# Mutating an antibody Fv against a KHA domain-containing protein

The target is a KHA domain-containing protein from asterids: MMAEKAYKRKCTVYPFHPWDRKDNTKHGVVLWVPHSIEALVESAVEHLKVSMDSFLFLTEDAAKILDVNMICDNQKLYLITESQ

The starting Fv, numbered sequentially along each chain, is: VH: EVQLQESGPSLVKPSQTLSLTCSVTGDSVTSGFWSWIRKFPGNKLEYMGYIFFDGSTGYHPSLKSRISITRDTSKNQHYLQLSSVTTEDTATYYCANNKGSYWGEGTLVTVSA VL: DIVLTQSPATLSVTPGDSVSLSCRASQSVGDFLHWYQQKSHESPRLLIKYATTLESGIPSRFSGSGSGTDFTLSINSVETEDFGMYFCQQKLSPPATFGGGTKLEIK

Co-folded model of the target and the binder:
């Protein structure tokens, strides 16, 4: 039961820096939160249909998310390349 | 077009280390998310582990003490090492990108005295 | 580990038949469920990603449905090149796991 609740979290992932001017044509996607950051990156890249070499999730305050256990249910995340 | 090719010995003795190379063409090994999968006799597939964009790795828990996945960016290759092999490690070994859209041809490795 | 149970183990059909293959997960995998085909002496071929999304280059007679624990791969009008093994895979929770496979064979 506890493990199933951990895997039932959803987040919304946007393909831009949280402090950049938002583009009306680039909406976020709602994703299930998997058990690893690597799996979340792969899912986000696929569902957002982006081509990126290096990936990093930021919170709205531009803090790095390194562990899926730090992601709250319904949290907004921002997927960027490290060179942005 | 992305192409993957496994290479390495086809026969390994018990207790030795199995070492395989995946050569990547058509994409950079540092921009990919790469994995190793093996298929046992009887059509059972096992996801062994991966190497991520930043060089970090994740391994199947049953293999964690014996497995290493590494890469060499200058050769555009990534590698599988599996130590202390037994006959139960006899399988066809595949490299693939992690999402599974490109696979190598696979290489049969037999572990036998 | 998340166990994926595929049924039936073997499905015998005539070309032109429409078929459905089942994959059931021991716990929810969300949409992190992928389908592969593997023919004799070939590498696995990704068919469906994230439960329902058709991989580029895969014929539209293949489709996927389901979410959570119950998933289906459908083949509308089986062709002779479709015979072989079909595997589901989950990648929500480590370790990533495969189902035991369904063999699609000619009747």
């Amino acid at each position: 039961m506890m493990a199933e609740k951990a895997y039932k979290r959803k987040c919304t992932v946007y393909p831009f820096h949280p402090w950049d001017r938002k583009d009306n044509t680039k909406h976020g996607v709602v994703l299930w939160v998997p058990h690893s950051i690597e799996a979340l990156v792969e899912s986000a890249v696929e569902h957002l249909k982006v081509s990126m070499d290096s990936f990093l999730f930021l919170t709205e305050d531009a803090a790095k998310i390194l562990d899926v256990n730090m992601i709250c249910d319904n949290q907004k995340l921002y997927l960027i390349t490290e060179s942005q | 077009e992305v192409q993957l090719q496994e290479s390495g010995p086809s026969l390994v003795k018990p207790s030795q280390t199995l070492s395989l190379t995946c050569s990547v063409t058509g994409d950079s090994v540092t921009s990919g998310f790469w994995s190793w999968i093996r298929k046992f006799p009887g059509n059972k597939l096992e996801y062994m582990g991966y190497i991520f964009f930043d060089g970090s790795t994740g391994y199947h828990p049953s293999l964690k003490s014996r497995i290493s996945i590494t890469r060499d960016t200058s050769k555009n290759q990534h590698y599988l090492q599996l130590s202390s092999v037994t006959t139960e490690d006899t399988a066809t070994y595949y490299c693939a990108n992690n999402k599974g859209s490109y696979w190598g041809e696979g290489t049969l490795v037999t572990v036998s005295a | 580990d998340i166990v994926l149970t595929q049924s039936p183990a073997t499905l015998s059909v005539t070309p032109g038949d429409s078929v459905s293959l089942s994959c059931r997960a021991s716990q929810s995998v969300g949409d992190f469920l992928h389908w592969y085909q593997q023919k004799s002496h070939e590498s696995p071929r990704l068919l469906i990603k994230y439960a329902t999304t058709l991989e580029s280059g895969i014929p539209s007679r293949f489709s996927g449905s389901g979410s959570g624990t119950d998933f289906t791969l459908s083949i509308n009008s089986v062709e002779t090149e479709d015979f072989g093994m079909y595997f589901c895979q989950q990648k929500l929770s480590p370790p990533a796991t495969f189902g035991g496979g369904t063999k699609l064979e000619i009747k």

Every structure and binding outcome here comes from prediction rather than measurement.

## Glycine in place of heavy Asn98

Asn98, in CDR-H3, packs against target Glu42 and hydrogen-bonds to it. Is glycine predicted to strengthen or weaken the complex?

Weaken it. The candidate has no reliable pose, probably because glycine gives up that bond and makes the loop more flexible. The starting design remains the running best.

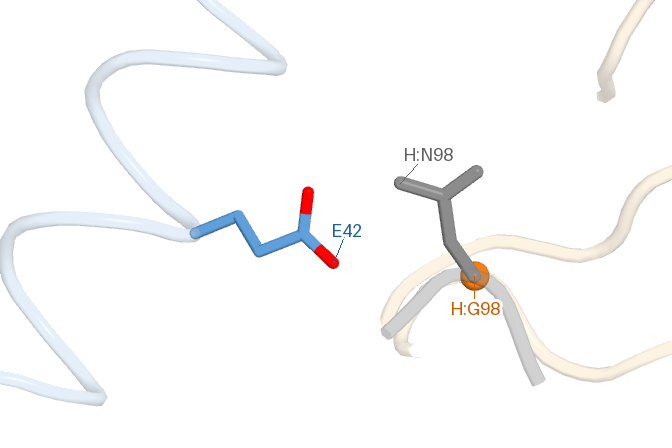
Glycine replaces heavy Asn98 near target Glu42, with the old side chain gray, the new residue orange and the target blue. Each close-up shows one of several predicted models, with close polar atoms joined by dashes; the text goes by what most predictions agree on, which may be fewer bonds.

## Tryptophan in place of light Ser93

Ser93, in CDR-L3, only grazes target His35. In the model, does tryptophan tighten or loosen the complex?

It loosens it greatly, leaving the binding geometry uncertain. The large indole may not fit beside this target loop. Serine stays.

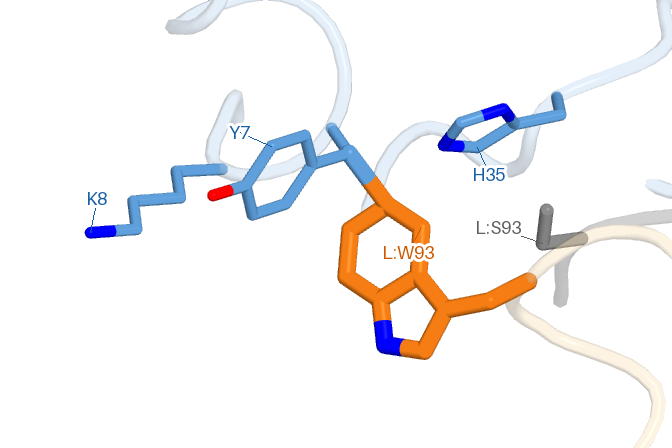
Tryptophan replaces light Ser93, shown with target Tyr7, Lys8 and His35.

## Isoleucine in place of heavy Phe33, serine in place of heavy Lys99, threonine in place of light Ser93

Phe33, in CDR-H1, rests against target Glu38 and Glu42. Lys99, in CDR-H3, forms a salt bridge to target Glu46, packs on Glu42 and bonds to it through the backbone. Ser93 brushes target His35. Is this candidate a predicted upgrade?

No, a steep downgrade, with no dependable pose, and it is dropped. Losing a ring and a positive charge against an acidic helix could explain this, though the mutations cannot be judged separately.

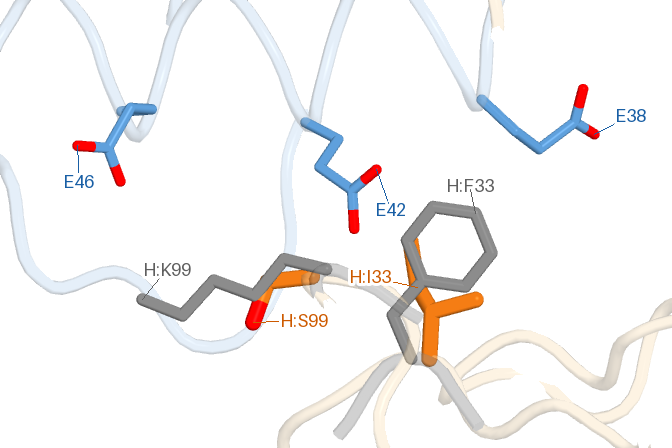
Isoleucine for heavy Phe33 and serine for heavy Lys99 are overlaid on the earlier pose, with target Glu38, Glu42 and Glu46.

## Aspartate in place of heavy Ser31

Ser31, in CDR-H1, makes glancing contact with target Asp53. Is aspartate a good or bad idea for binding?

A bad idea: predicted binding drops sharply, and the Fv cannot be placed with confidence. Repulsion between the two aspartates is a plausible cause. The running best stands.

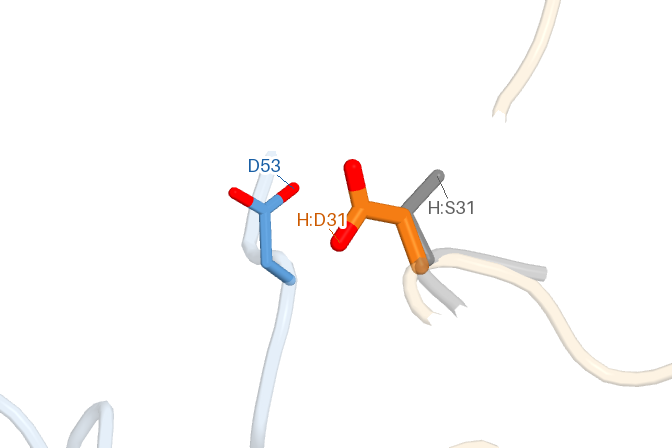
Aspartate for heavy Ser31 is overlaid on the earlier pose, beside target Asp53.

## Glutamine in place of heavy Phe33, serine in place of light Phe32, threonine in place of light Tyr50

Heavy Phe33 covers target Glu38 and Glu42. Light Phe32, in CDR-L1, contacts target Trp32, Pro34, Ala39 and Ser43, while light Tyr50, in CDR-L2, lies along target Ser43, Glu46 and His47. Do these mutations strengthen or weaken the predicted complex?

They weaken it severely, and no credible arrangement emerges. Smaller polar side chains probably cannot replace the packing of three rings. None is kept.

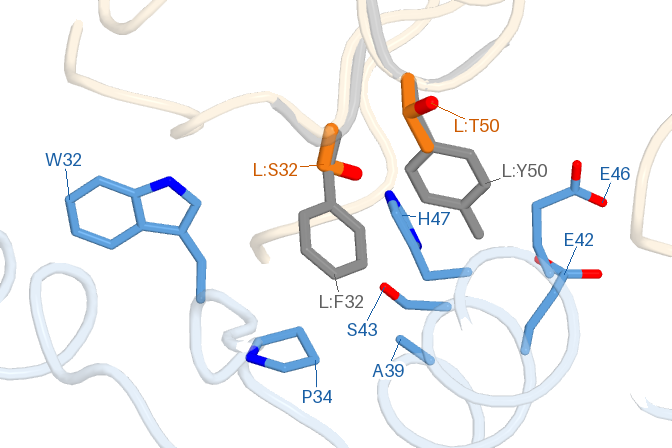
Threonine for light Tyr50 and serine for light Phe32 are overlaid on the earlier pose, with target Trp32, Pro34, Ala39, Ser43, Glu46 and His47.

## Serine in place of light Gly30

Gly30, in CDR-L1, just reaches target Trp32. Does serine tighten or loosen the modelled complex?

It loosens it greatly, and the pose becomes doubtful. So slight a contact does not explain this; the loop may need a backbone shape that glycine adopts more easily. Glycine stays.

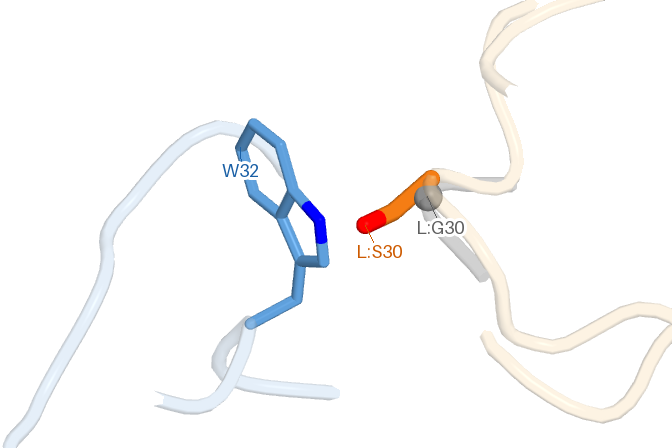
Serine for light Gly30 is overlaid on the earlier pose, near target Trp32.

## Aspartate in place of light Pro94

Pro94, in CDR-L3, packs against target His35. Is aspartate an upgrade in the prediction?

Yes, an upgrade, and this candidate becomes the running best. Aspartate packs on the same histidine, so the contacts leave the gain unexplained. A freer backbone or a more polar neighbour for the imidazole might help.

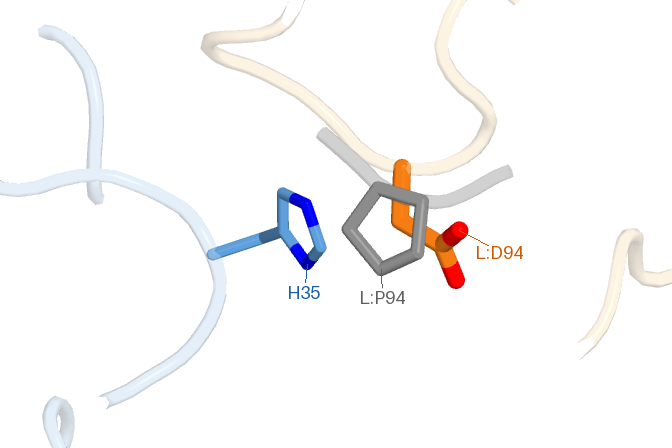
Aspartate replaces light Pro94 beside target His35.

## Asparagine in place of heavy Phe52, histidine in place of heavy Phe53, leucine in place of light Tyr50

In CDR-H2, Phe52 contacts target Glu38 and Val41, and Phe53 meets target Phe55. Light Tyr50 lies along target Ser43, Glu46 and His47. Is this combination a good or bad idea?

A bad idea; predicted affinity falls a long way, with no trustworthy pose. Reduced aromatic packing is a likely reason, but no single mutation can be blamed. All are discarded.

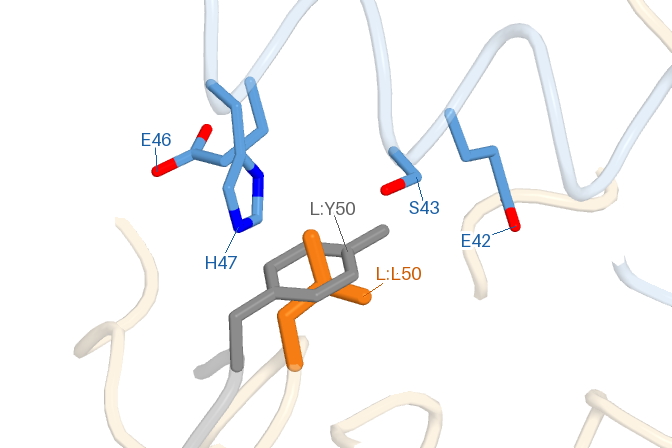
Leucine replaces light Tyr50, shown with target Glu42, Ser43, Glu46 and His47.

## Leucine in place of heavy Phe33

Phe33 lies across target Glu38 and Glu42. Is leucine alone expected to strengthen or weaken the complex?

Weaken it greatly, leaving the docking unresolved. Hydrophobicity seems insufficient here: a flat ring probably fits the glutamate side chains better than leucine, isoleucine or glutamine. Phenylalanine stays.

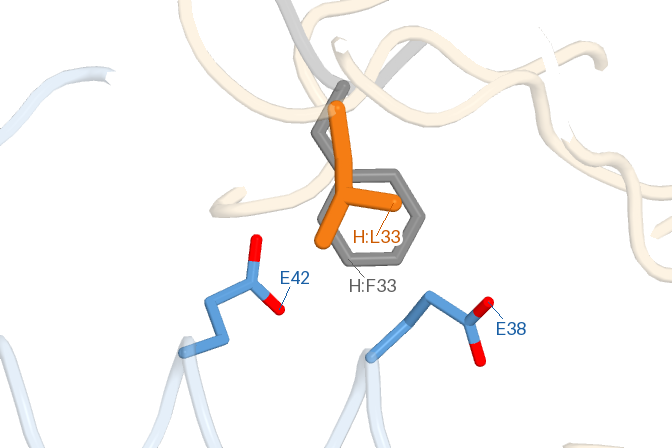
Leucine replaces heavy Phe33 next to target Glu38 and Glu42.

## Phenylalanine in place of light Tyr50

Tyr50 packs on target Ser43, Glu46 and His47 without hydrogen-bonding to them. In the model, does phenylalanine tighten or loosen the complex?

It tightens it, and the mutation joins Asp94 in the running best. The ring keeps the same partners, and heavy Phe53 gains contact with target Ser54. Removing the hydroxyl may spare the cost of burying an unpaired polar group.

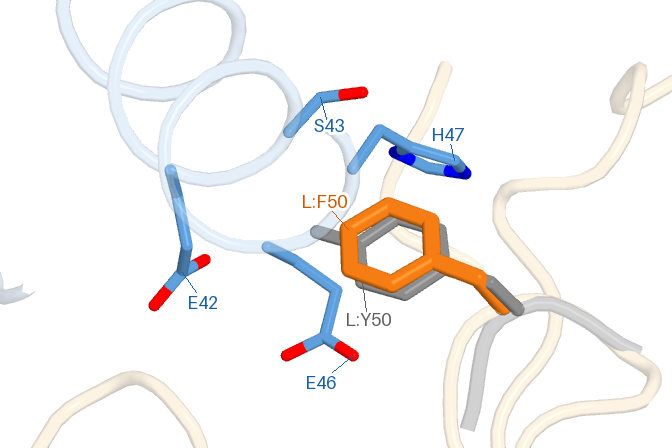
Phenylalanine replaces light Tyr50, shown with target Glu42, Ser43, Glu46 and His47.

## Phenylalanine in place of light Leu92

Leu92, in CDR-L3, packs on target Pro34 and shares a backbone-to-backbone hydrogen bond with target His35. Is phenylalanine a predicted upgrade?

Yes, and it is carried forward. The backbone bond survives, and packing now spans target Val33, Pro34 and His35. Light Phe32 picks up contact with target Ala39, while light Asp94 leaves target His35. The broader ring probably covers this loop more fully.

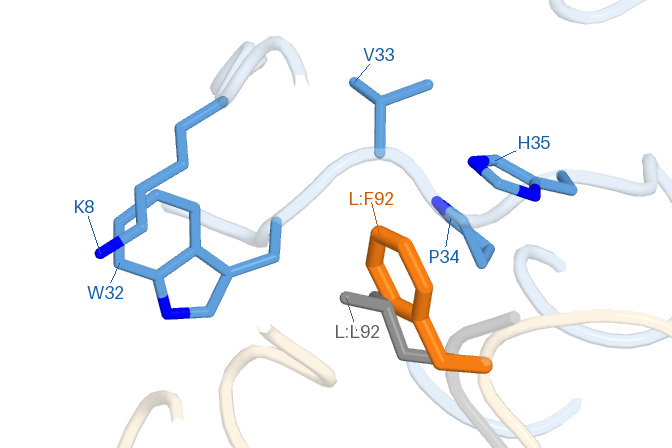
Phenylalanine replaces light Leu92, shown with target Lys8, Trp32, Val33, Pro34 and His35.

## Tyrosine in place of heavy Ser56, leucine in place of light Phe50, histidine in place of light Phe92

Ser56, in CDR-H2, skims target Glu38. Phe50 contacts target Ser43, Glu46 and His47, and Phe92 covers target Val33 through His35. Are these mutations a good or bad idea?

A bad idea: computed binding drops steeply, without a convincing pose. Crowding near target Glu38 or poorer packing by the light chain could be responsible. The running best is unchanged.

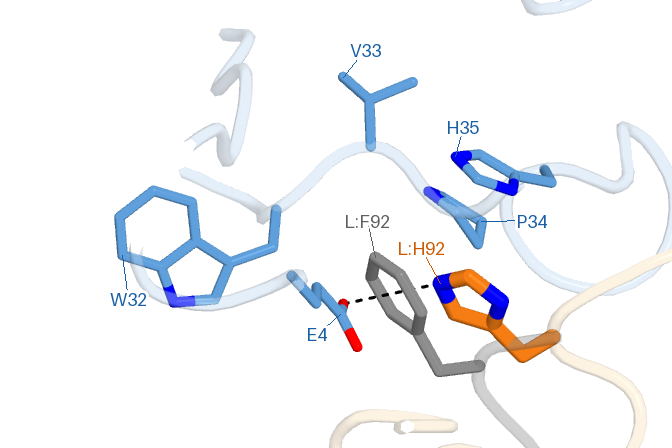
Histidine replaces light Phe92, shown with target Trp32, Val33, Pro34 and His35.

## Tyrosine in place of light Phe50, alanine in place of light Phe92, glycine in place of light Ser93

Phe50 rests on target Ser43, Glu46 and His47, and Phe92 on target Val33 through His35. Ser93 now packs on target His35 and hydrogen-bonds to it. Does this candidate strengthen or weaken the predicted complex?

It weakens it and is set aside. Tyr50 keeps the same partners, while Ala92 and Gly93 hold target His35 only through their backbones. Light Asp94 and heavy Asn98 gain packing on target His35 and Glu42 respectively, and heavy Phe53 loses target Ser54. Lost loop packing and the restored hydroxyl may both contribute.

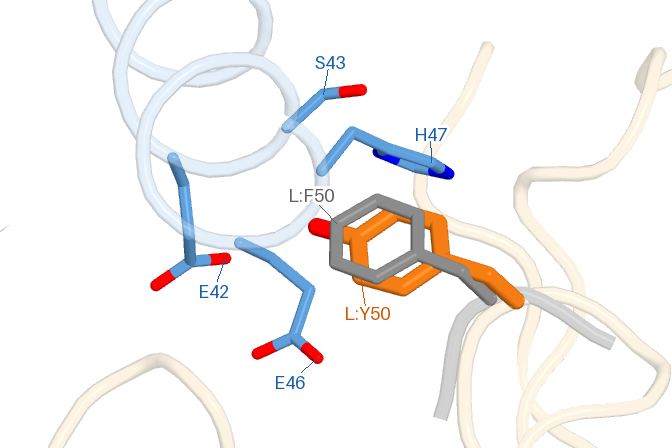
Tyrosine replaces light Phe50, shown with target Glu42, Ser43, Glu46 and His47.

## Histidine in place of heavy Phe53

Phe53 packs along target Asp53, Ser54 and Phe55. Does histidine tighten or loosen the modelled complex?

Neither; it fares about the same, so phenylalanine stays. Histidine loses target Asp53, keeps the other two and hydrogen-bonds to the backbone of Phe55. The new bond may offset the reduced packing.

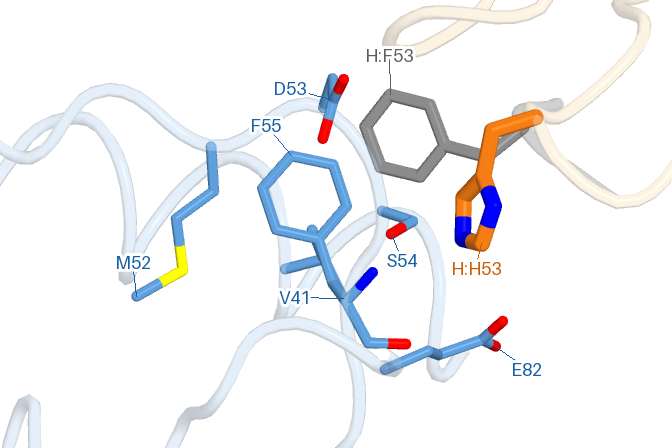
Histidine replaces heavy Phe53, shown with target Val41, Met52, Asp53, Ser54 and Phe55.

## Leucine in place of heavy Phe53, threonine in place of light Asp31, methionine in place of light Phe32

Phe53 contacts target Asp53 through Phe55. In CDR-L1, Asp31 hydrogen-bonds to target His47, and Phe32 packs on target Trp32, Pro34, Ala39 and Ser43. Is this candidate an upgrade in the model?

No, a large downgrade with no settled pose, and it is dropped. Giving up two rings and a hydrogen-bonding carboxylate together probably costs too much.

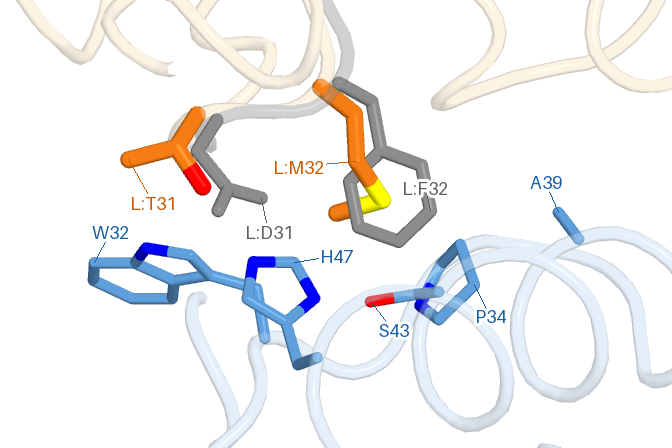
Methionine for light Phe32 and threonine for light Asp31 are overlaid on the earlier pose, with target Trp32, Pro34, Ala39, Ser43 and His47.

## Proline in place of heavy Ser31, tyrosine in place of heavy Phe53, histidine in place of light Ser28

Ser31 now brushes target Met52, and Phe53 lies along target Asp53 through Phe55. Ser28, in CDR-L1, packs on target Lys8. Is this combination a good or bad idea?

A good idea: predicted affinity rises, and all three enter the running best. Tyr53 packs on target Met52 and Phe55 and hydrogen-bonds to the Met52 backbone. His28 keeps target Lys8 and adds target Trp32. Pro31 has no lasting target contact, though it may stiffen its loop. Any of these could underlie the gain.

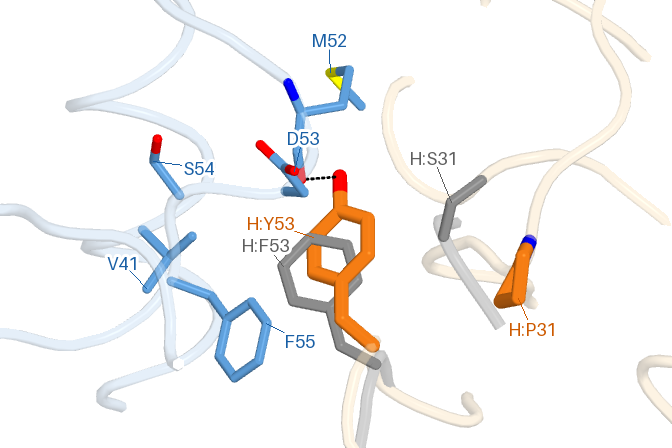
Tyrosine replaces heavy Phe53 and proline replaces heavy Ser31, shown with target Val41, Met52, Asp53, Ser54 and Phe55.

## Arginine in place of light Lys49

Lys49, a framework residue, packs on target Glu46 and forms a salt bridge with it. Is arginine predicted to strengthen or weaken the complex?

It does neither to any clear degree, so lysine stays. Arginine makes the same contacts, suggesting that either long, positive side chain serves.

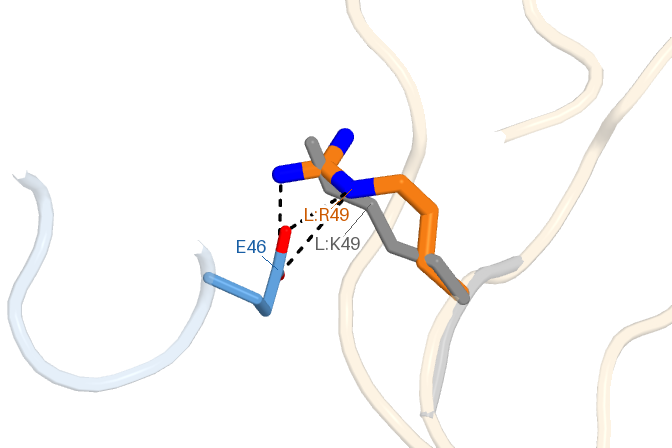
Arginine replaces light Lys49 beside target Glu46.

## What the predictions favor against this target

The best design carries heavy Pro31 and Tyr53 with light His28, Phe50, Phe92 and Asp94. It has a confidently modelled interface and is predicted to bind far better than the start.

Its sequence is: VH: EVQLQESGPSLVKPSQTLSLTCSVTGDSVTPGFWSWIRKFPGNKLEYMGYIFYDGSTGYHPSLKSRISITRDTSKNQHYLQLSSVTTEDTATYYCANNKGSYWGEGTLVTVSA VL: DIVLTQSPATLSVTPGDSVSLSCRASQHVGDFLHWYQQKSHESPRLLIKFATTLESGIPSRFSGSGSGTDFTLSINSVETEDFGMYFCQQKFSDPATFGGGTKLEIK

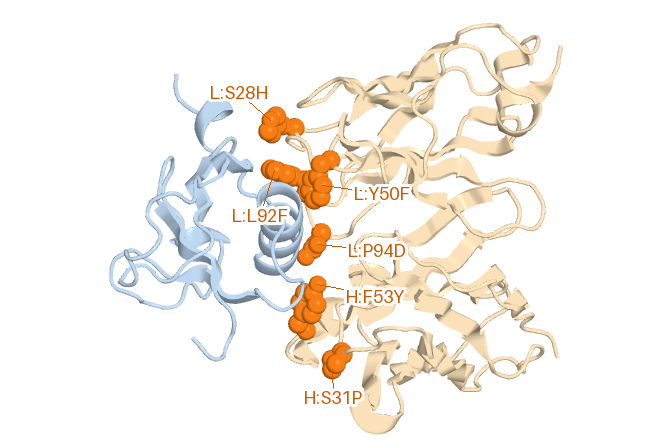
The final complex shows the target in pale blue and the binder in pale orange, with side chains that differ from the start as orange spheres.

The predictions favor flat rings and complementary polar groups along the target's acidic helix. Heavy Phe33, heavy Phe52 and light Phe50 supply packing. Heavy Tyr50 and Asn98 hydrogen-bond to target Glu38 and Glu42 respectively, and light Asp31 to target His47. Positive charges complete the fit, with light Lys91 at target Glu42, and heavy Lys99 and light Lys49 at target Glu46.

Around target Trp32 through His35, the model prefers phenylalanine at light 32 and 92, an intact backbone bond to His35, and aspartate over proline at light 94. Near target Met52 and Phe55, heavy 53 accommodates rings that can hydrogen-bond to the backbone.

The predictions argue against replacing interface rings with aliphatic or small polar side chains, stripping heavy Asn98 of its amide, or placing a negative charge at heavy 31. They also favor leaving light Gly30 and Ser93 small, since even a residue that hardly touches the target can be costly to enlarge.